# Mutating a minibinder against a ubiquitin-like domain-containing protein

The target was a ubiquitin-like domain-containing protein.

Target sequence: MQLTVKFLTGEHYAFSVNPSMTVTELKSQIEQKTGVSKCQQKMAVQQNGHTMELEDRRRLSDYNISEQSTVMLVVKEEQPMQIFLKNDKGVTHTYTVHPSETVRNFKEKVQQQERVPIDQQRLVYEGKQLEDGHKLCDYNIQPESTIFLLLRLRGGSSSY

Starting minibinder: SNAAKRVIRLIRKYKNFFRVQGMLDEDTEIQFDLYFSLAENGEVTEKTFEKAAKERYEQFKKEQ

The predicted pose of the binder on its target:
Amino acid sequence: MQLTVKFLTGEHYAFSVNPSMTVTELKSQIEQKTGVSKCQQKMAVQQNGHTMELEDRRRLSDYNISEQSTVMLVVKEEQPMQIFLKNDKGVTHTYTVHPSETVRNFKEKVQQQERVPIDQQRLVYEGKQLEDGHKLCDYNIQPESTIFLLLRLRGGSSSY
Amino acid sequence: SNAAKRVIRLIRKYKNFFRVQGMLDEDTEIQFDLYFSLAENGEVTEKTFEKAAKERYEQFKKEQ
Repeated sequence: MQLTVKFLTGEHYAFSVNPSMTVTELKSQIEQKTGVSKCQQKMAVQQNGHTMELEDRRRLSDYNISEQSTVMLVVKEEQPMQIFLKNDKGVTHTYTVHPSETVRNFKEKVQQQERVPIDQQRLVYEGKQLEDGHKLCDYNIQPESTIFLLLRLRGGSSSY
Repeated sequence: SNAAKRVIRLIRKYKNFFRVQGMLDEDTEIQFDLYFSLAENGEVTEKTFEKAAKERYEQFKKEQ
């Protein structure tokens, strides 16, 4: 079915969706089409005369969304946050980042401060390796949390 | 906070302005509800909200 997403500015976009799709999956389509980060998207519909906010873990079917439904979207102001990086020598440094910052851009900051080339960086948060092509907020990184810098073989081959 | 109160007053001012201009419909009321919620949580600034509201008004004027 087709769903319309409308911004306060008057811009609107159509998306091909299905009822079993999660709100997170819809946010990914919106990000791909508009460039607005998933973590900055706040959405709602009107249901039975009430504004119902769309929650990430819910499915579109939970909100009775149909072809005639319009989803309203507003863009949250993100705040910079401080996070810690514990490097391969056990030294901890503080970084100021934006949640919607790309992993690639963060690795560039790490290269400058830790003097570790990007292709040698293995960044780990809560057991997950941070991958290029994603944003810090995709990993639910919290303020004041710690990311670990490990080293890997040049060229990205995983041999250890 | 005082910053949140200022943003809330600004959102209310624009909601009334949109109403007077004939710009306030069901869709726009939902968007204002979301902005009030953002303001209460410190997730929108006066600058960011006012930019979006002014863009909508400029678009509305072009549609006239």

Nothing was tested in the lab, and every structure and effect on binding here is a model's prediction.

## Candidate 1: I30L and F32H

With I30L and F32H, the binder was predicted to bind far worse than the starting design, our first reference. In the binder's second helix, Ile30 had rested against target Ala44, Gln46 and Met72, while Phe32 had no consistent target contact. The candidate could not be placed reliably on the target, and neither mutation could be singled out. Both were dropped.

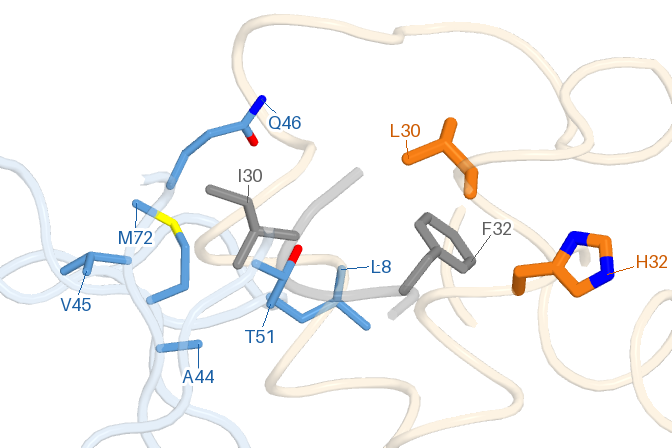
I30L and F32H laid onto the earlier pose near target Leu8, Ala44, Gln46 and Met72, with old side chains gray, new ones orange and target residues blue. In every panel, a dashed line is a polar contact in that particular model; only those that persist from model to model count as bonds in the text.

## Candidate 2: T45S

The predicted effect of T45S was positive. In the loop between the binder's second and third helices, Thr45 had simply leaned on target Glu77. Serine hydrogen-bonded to that glutamate through both backbone and side chain, and binder Phe49 gained contact with target Leu8. Shedding threonine's branching methyl may have let the loop line up for these bonds. This became the reference.

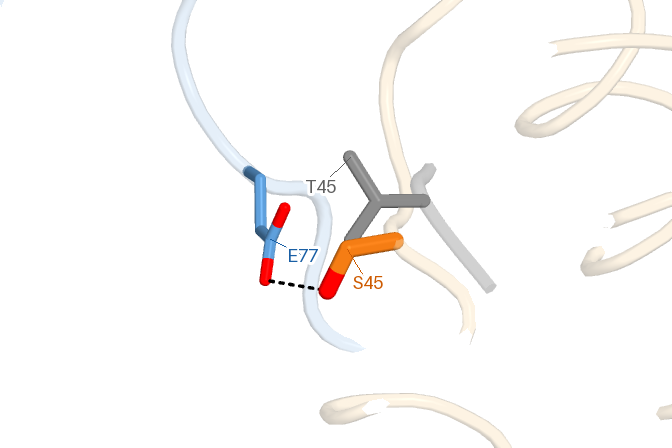
T45S beside target Glu77.

## Candidate 3: G42E and V44A

G42E with V44A scored about level with the reference. Both binder loop positions were peripheral: residue 44 only grazed target Glu77 before and after, and Glu42 merely brushed target Gln79, where glycine had made a backbone hydrogen bond. Contacts shifted elsewhere, including the loss of binder Glu43's salt bridge to target Lys76, with no clear net effect. The reference stayed.

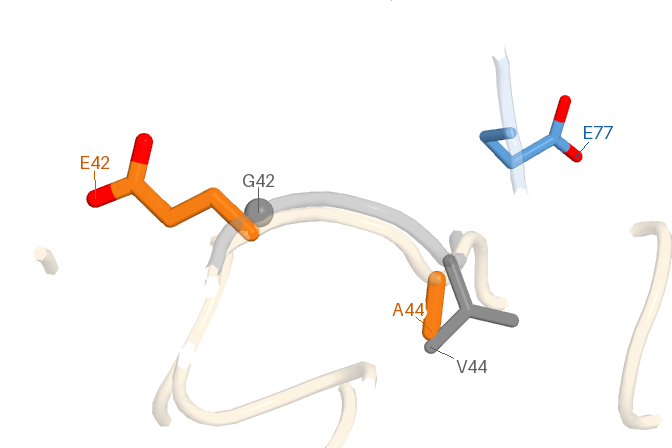
G42E and V44A, with target Glu77.

## Candidate 4: D27V

D27V was predicted to bind worse and was not kept. Asp27, on the binder's second helix, had formed a salt bridge with target Lys6 and touched target Met72. Valine kept the methionine contact but had no charge to offer the lysine, the likely reason for the decline. Binder residues 30, 33 and 34 also lost contacts farther along the helix.

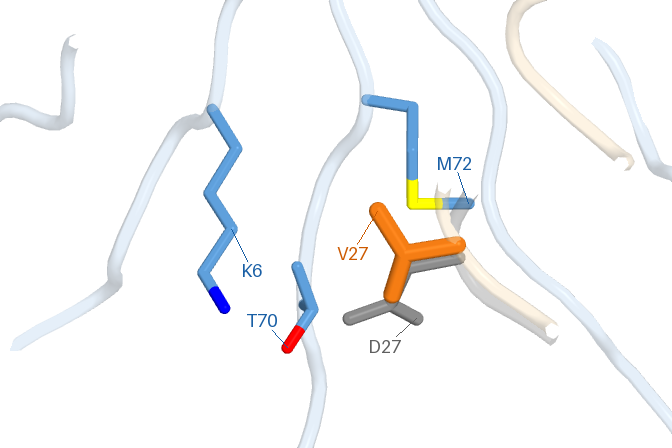
D27V near target Lys6, Thr70 and Met72.

## Candidate 5: I30V and Q59Y

Together, I30V and Q59Y scored above the reference and replaced it. Binder Val30, one carbon smaller than isoleucine, still met target Ala44, Gln46 and Met72 but no longer reached Val45. On the third helix, binder Tyr59 skimmed target Thr9 and Gly10, where glutamine had skimmed only Thr9. These small shifts did not explain the gain or show which mutation supplied it.

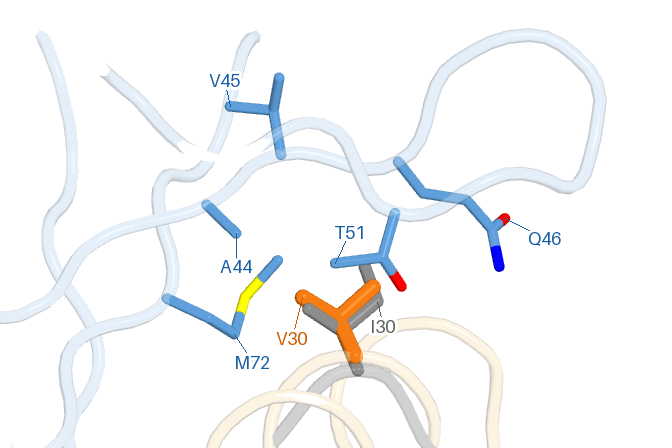
I30V among target Ala44, Val45, Gln46, Thr51 and Met72.

## Candidate 6: D27E

The predicted effect of D27E was roughly neutral. The longer glutamate preserved the salt bridge to target Lys6 and the contact with Met72, and added packing against target Lys6 and Thr70. Set beside the valine result, this suggested that negative charge mattered more than length here. The reference kept Asp27.

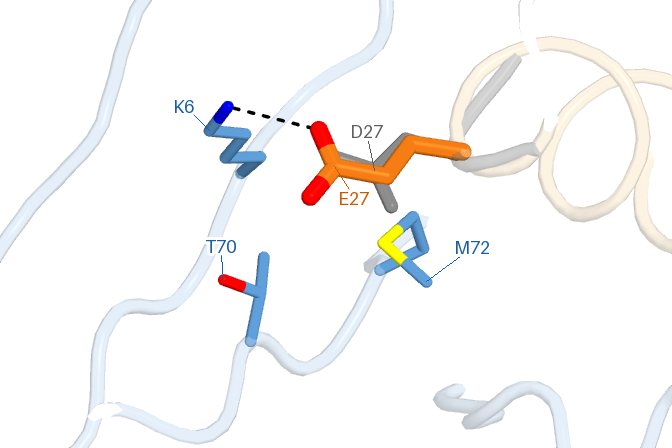
D27E alongside target Lys6, Thr70 and Met72.

## Candidate 7: Y35W and E43D

Y35W combined with E43D scored far below the reference, and both were discarded. On the binder's second helix, tryptophan covered target Leu8 and Val74 as tyrosine had. In the loop, the shorter Asp43 retained its backbone hydrogen bond with target Glu77 and still touched Lys76, but lost the salt bridge to that lysine. Binder Glu55 also left target Thr9. The bulkier ring, the missing charge pair or both could have been responsible.

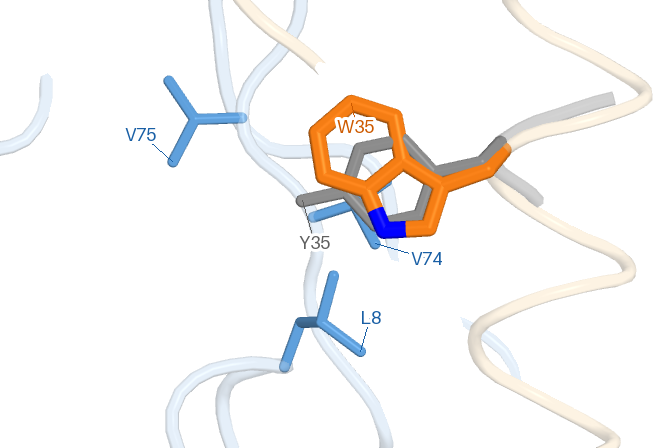
Y35W near target Leu8, Val74 and Val75.

## Candidate 8: Y35F

On its own, Y35F had a strongly negative predicted effect. Phenylalanine lay against target Leu8 and Val74 just like tyrosine, so the contacts offered no explanation. The only chemical difference was the hydroxyl, which might help orient the ring or stabilize the binder's own fold. Tyr35 stayed.

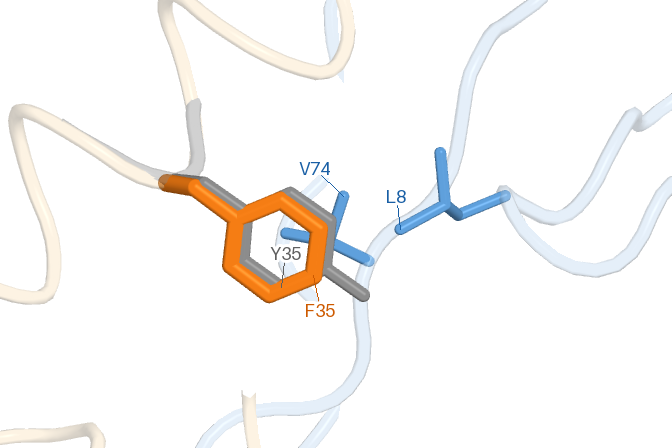
Y35F against target Leu8 and Val74.

## Candidate 9: D33N and S45T

The candidate carrying D33N and S45T was predicted to bind worse and was set aside. On the second helix, binder Asn33 kept aspartate's hydrogen bond to target Thr51 but lost the accompanying packing. Restoring threonine at binder position 45 removed the backbone hydrogen bond to target Glu77, though a side-chain bond remained. That agreed with the earlier preference for serine, but D33N may also have contributed.

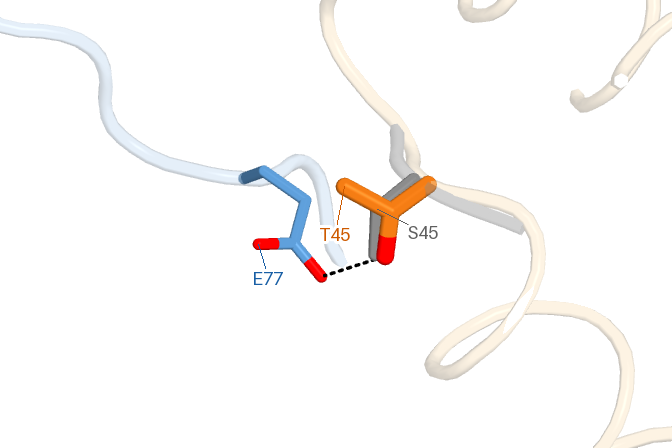
S45T next to target Glu77.

## Candidate 10: L34F and A52F

L34F and A52F together scored far below the reference. Binder Leu34 had sat in the middle of the interface, against Lys42, Met43, Ala44 and Val74 on the target's strands, while Ala52 on the third helix had only grazed target Leu8 and Thr9. Two large rings may have overcrowded the site, though the model gave no dependable complex in which to check. Neither was retained.

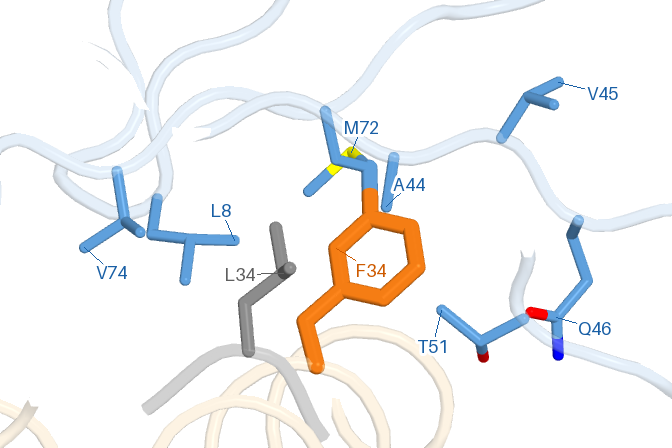
L34F near target Leu8, Ala44, Met72 and Val74.

## Candidate 11: Y35H and F49S

For Y35H with F49S, the predicted effect was strongly negative, and the reference was unchanged. Binder Tyr35 had covered target Leu8 and Val74, and Phe49 on the third helix had lightly touched that same leucine. No trustworthy binding geometry emerged. Both replacements were smaller and more polar, which could have weakened this hydrophobic contact or the packing between the binder's helices.

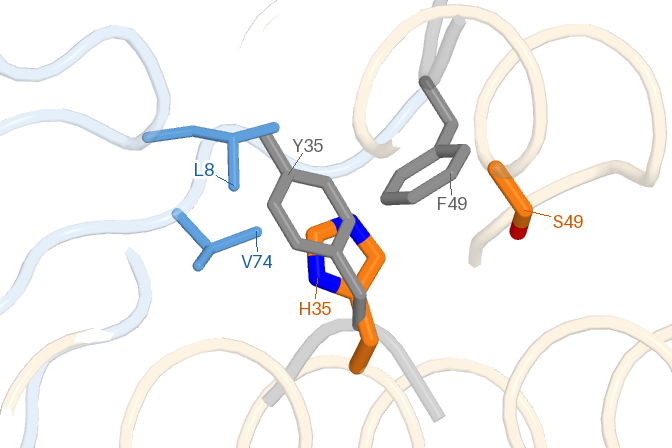
Y35H and F49S, with target Leu8 and Val74.

## Candidate 12: Q31W and L34Q

Pairing Q31W with L34Q gave a design predicted to bind far worse. Gln31, on the binder's second helix, had hydrogen-bonded to the backbone of target Lys6 and Phe7 while touching Leu8 and Met72. Tryptophan may have been too bulky there, and glutamine at 34 put a polar amide where leucine had met target Ala44 and Val74. With the binding mode uncertain, these remained guesses. Both mutations were rejected.

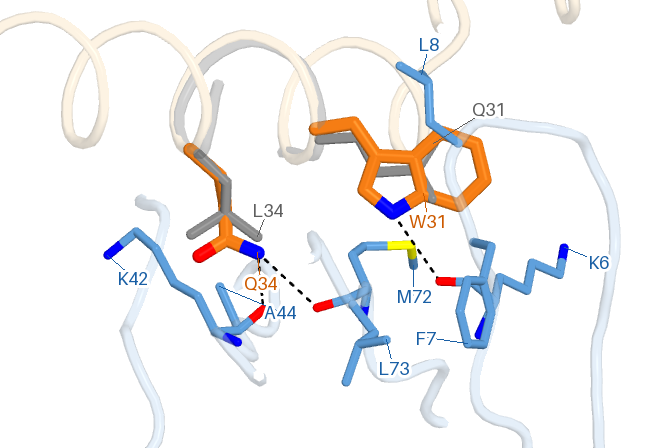
L34Q and Q31W near target Lys6, Phe7, Leu8, Lys42, Ala44 and Met72.

## Candidate 13: V30L and R56H

V30L plus R56H scored far below the reference and went no further. Binder Leu30 kept target Ala44 and Met72 but traded Gln46 for Val45 and Thr51, while binder Asp33 and Leu34 lost some packing. On the third helix, His56 preserved arginine's contacts with target Leu8 and Thr9 and added a hydrogen bond to the Leu8 backbone. Leucine at 30 had now appeared in two steep declines, hinting at a poor shape match, although it was never tried alone.

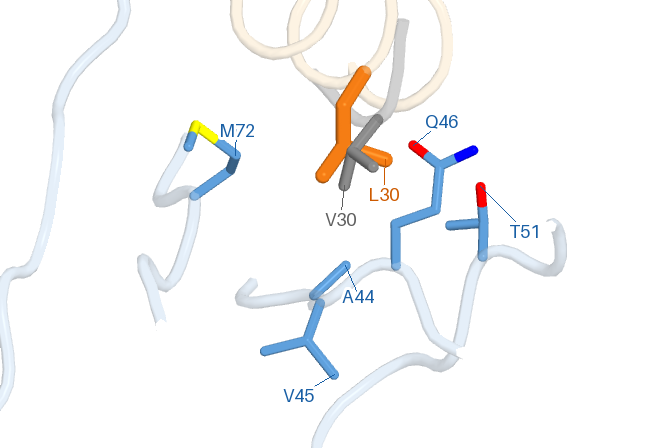
V30L among target Ala44, Val45, Gln46, Thr51 and Met72.

## Candidate 14: Q31E and G42Y

The predicted effect of Q31E and G42Y was strongly negative, so neither was carried forward. The model could not settle on an arrangement for the complex. Glutamate resembles glutamine in shape but normally cannot donate a hydrogen bond, which may have spoiled binder residue 31's link to the backbone of target Lys6 and Phe7. Tyrosine could also have strained the binder loop, where Gly42 had only brushed target Gln79.

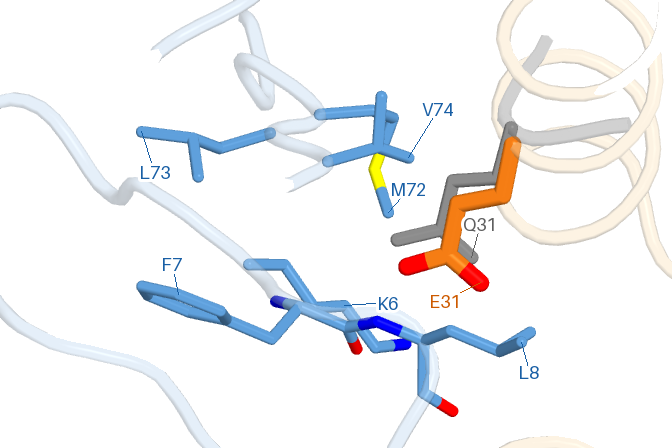
Q31E near target Lys6, Phe7, Leu8 and Met72.

## Candidate 15: D33E and G42E

With D33E and G42E, the binder scored below the reference, which stayed in place. Binder Glu33 still hydrogen-bonded to target Thr51 but, like asparagine earlier, no longer packed against it. Binder Glu42 gained a backbone hydrogen bond to target Gln79. Since G42E had been tolerated in an earlier pairing, D33E was the likelier cause, though this was not isolated.

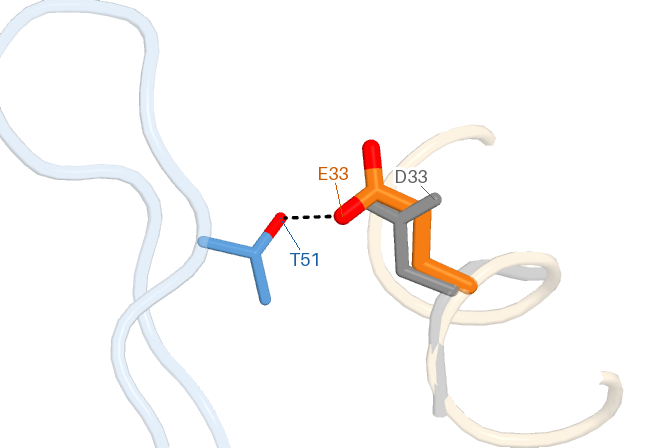
D33E beside target Thr51.

## Candidate 16: Q31H and A52I

Q31H together with A52I was predicted to bind better, making this the new reference. Binder His31 hydrogen-bonded to the backbone of target Lys6 and Leu8, where glutamine had used Lys6 and Phe7. It kept the packing against target Leu8 and Met72 and extended it to Lys6 and Phe7, as might be expected of a compact ring that can also donate a hydrogen bond. Binder Ile52 made firm hydrophobic contact with target Leu8, which alanine had hardly reached. Either mutation, or both, could have produced the gain.

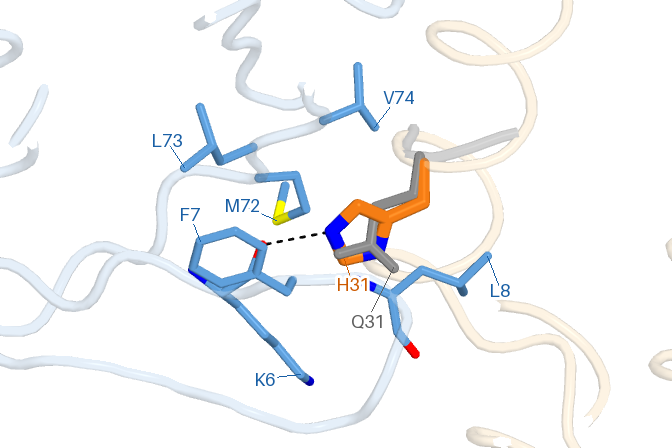
Q31H against target Lys6, Phe7, Leu8 and Met72.

## Candidate 17: S37D and S45R

S37D and S45R left predicted binding about the same and were not adopted. Binder Arg45 kept the backbone hydrogen bond to target Glu77 and replaced serine's side-chain bond with a salt bridge and packing. On the second helix, binder Asp37 touched target Lys42 but lost serine's hydrogen bond to it, and brought a negative charge close to target Glu53. A gain and a loss may have cancelled, or both may have been minor.

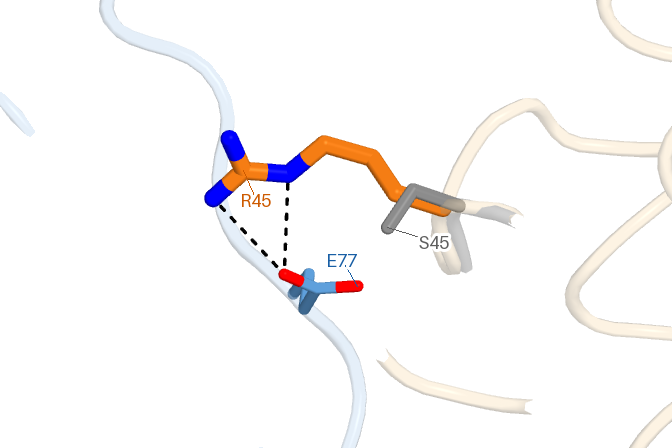
S45R beside target Glu77.

## Candidate 18: E55A

E55A scored about even with the reference. Glu55, on the binder's third helix, had rested on target Thr9, whereas alanine made no lasting contact with the target. That interaction apparently contributed little. The reference retained Glu55.

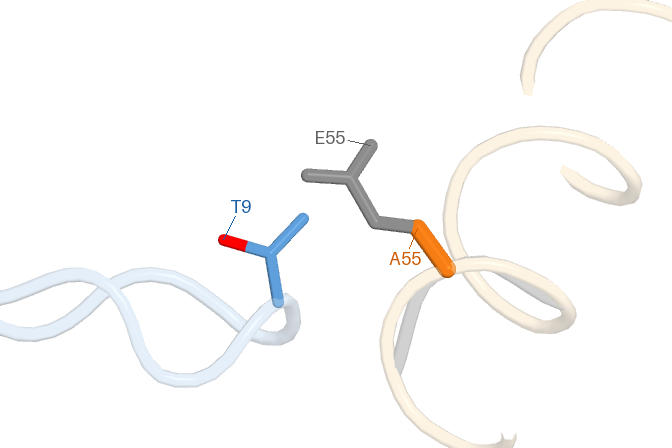
E55A near target Thr9.

## Candidate 19: D27V and E43K

The predicted effect of D27V with E43K was negative, and both were dropped. Binder Val27 again forfeited the salt bridge to target Lys6. Binder Lys43 kept the backbone hydrogen bond with target Glu77 but lost contact with Lys76, plausibly through charge repulsion. New contacts appeared with target Leu8 and Leu73, while binder Arg56 lost Thr9. Because D27V alone had already scored below its reference, the cost of E43K was unclear.

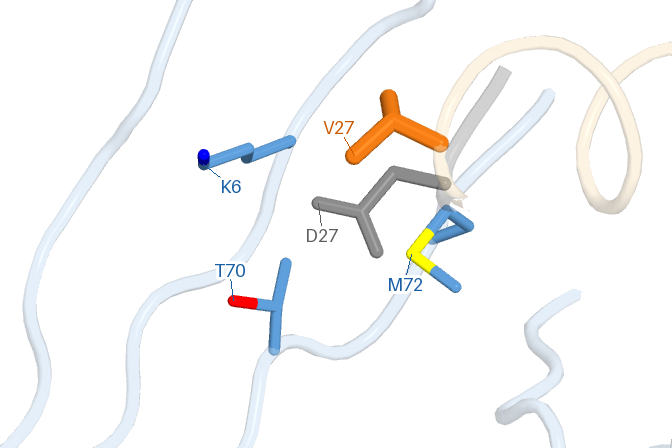
D27V with target Lys6, Thr70 and Met72.

## The resulting design

The best design overall was candidate 16, carrying I30V, Q31H, T45S, A52I and Q59Y. It was predicted to bind far better than the starting minibinder, with a confidently modelled interface.

Final sequence: SNAAKRVIRLIRKYKNFFRVQGMLDEDTEVHFDLYFSLAENGEVSEKTFEKIAKERYEYFKKEQ

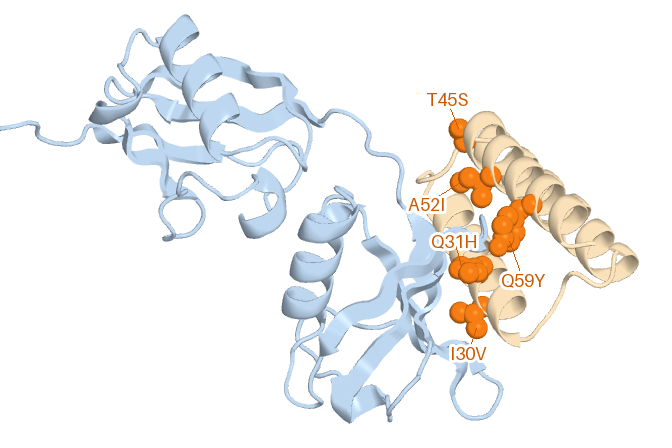
The final complex, with the target pale blue, the binder pale orange and the side chains that differ from the start as orange spheres.

## What this target wants from a binder

The predictions favored a helix laid across the target's strands, with binder Val30, Leu34, Tyr35 and Leu38 covering the largely hydrophobic surface around target Leu8, Ala44, Met72 and Val74. Ile52 and Arg56 flanked target Leu8 from the next helix. At binder position 31, they favored a moderately sized hydrogen-bond donor able to reach the target backbone around Lys6, with histidine in the best design. Val30, His31 and Ile52 each arrived with a second mutation, so their individual value remained uncertain.

Around that core, the model preferred an acid at binder position 27 for target Lys6. The best design also kept Asp33 against target Thr51 and Glu43 against Lys76. Position 45 appeared to need a backbone hydrogen bond to target Glu77, which serine and arginine made and threonine did not. Binder positions 44 and 55 seemed forgiving.

The clearest predicted penalties from single mutations came from replacing the acid at 27 with valine and removing the hydroxyl from Tyr35. Paired mutations also argued, less directly, against leucine at 30, tryptophan or glutamate at 31, phenylalanine or glutamine at 34, and tryptophan or histidine at 35.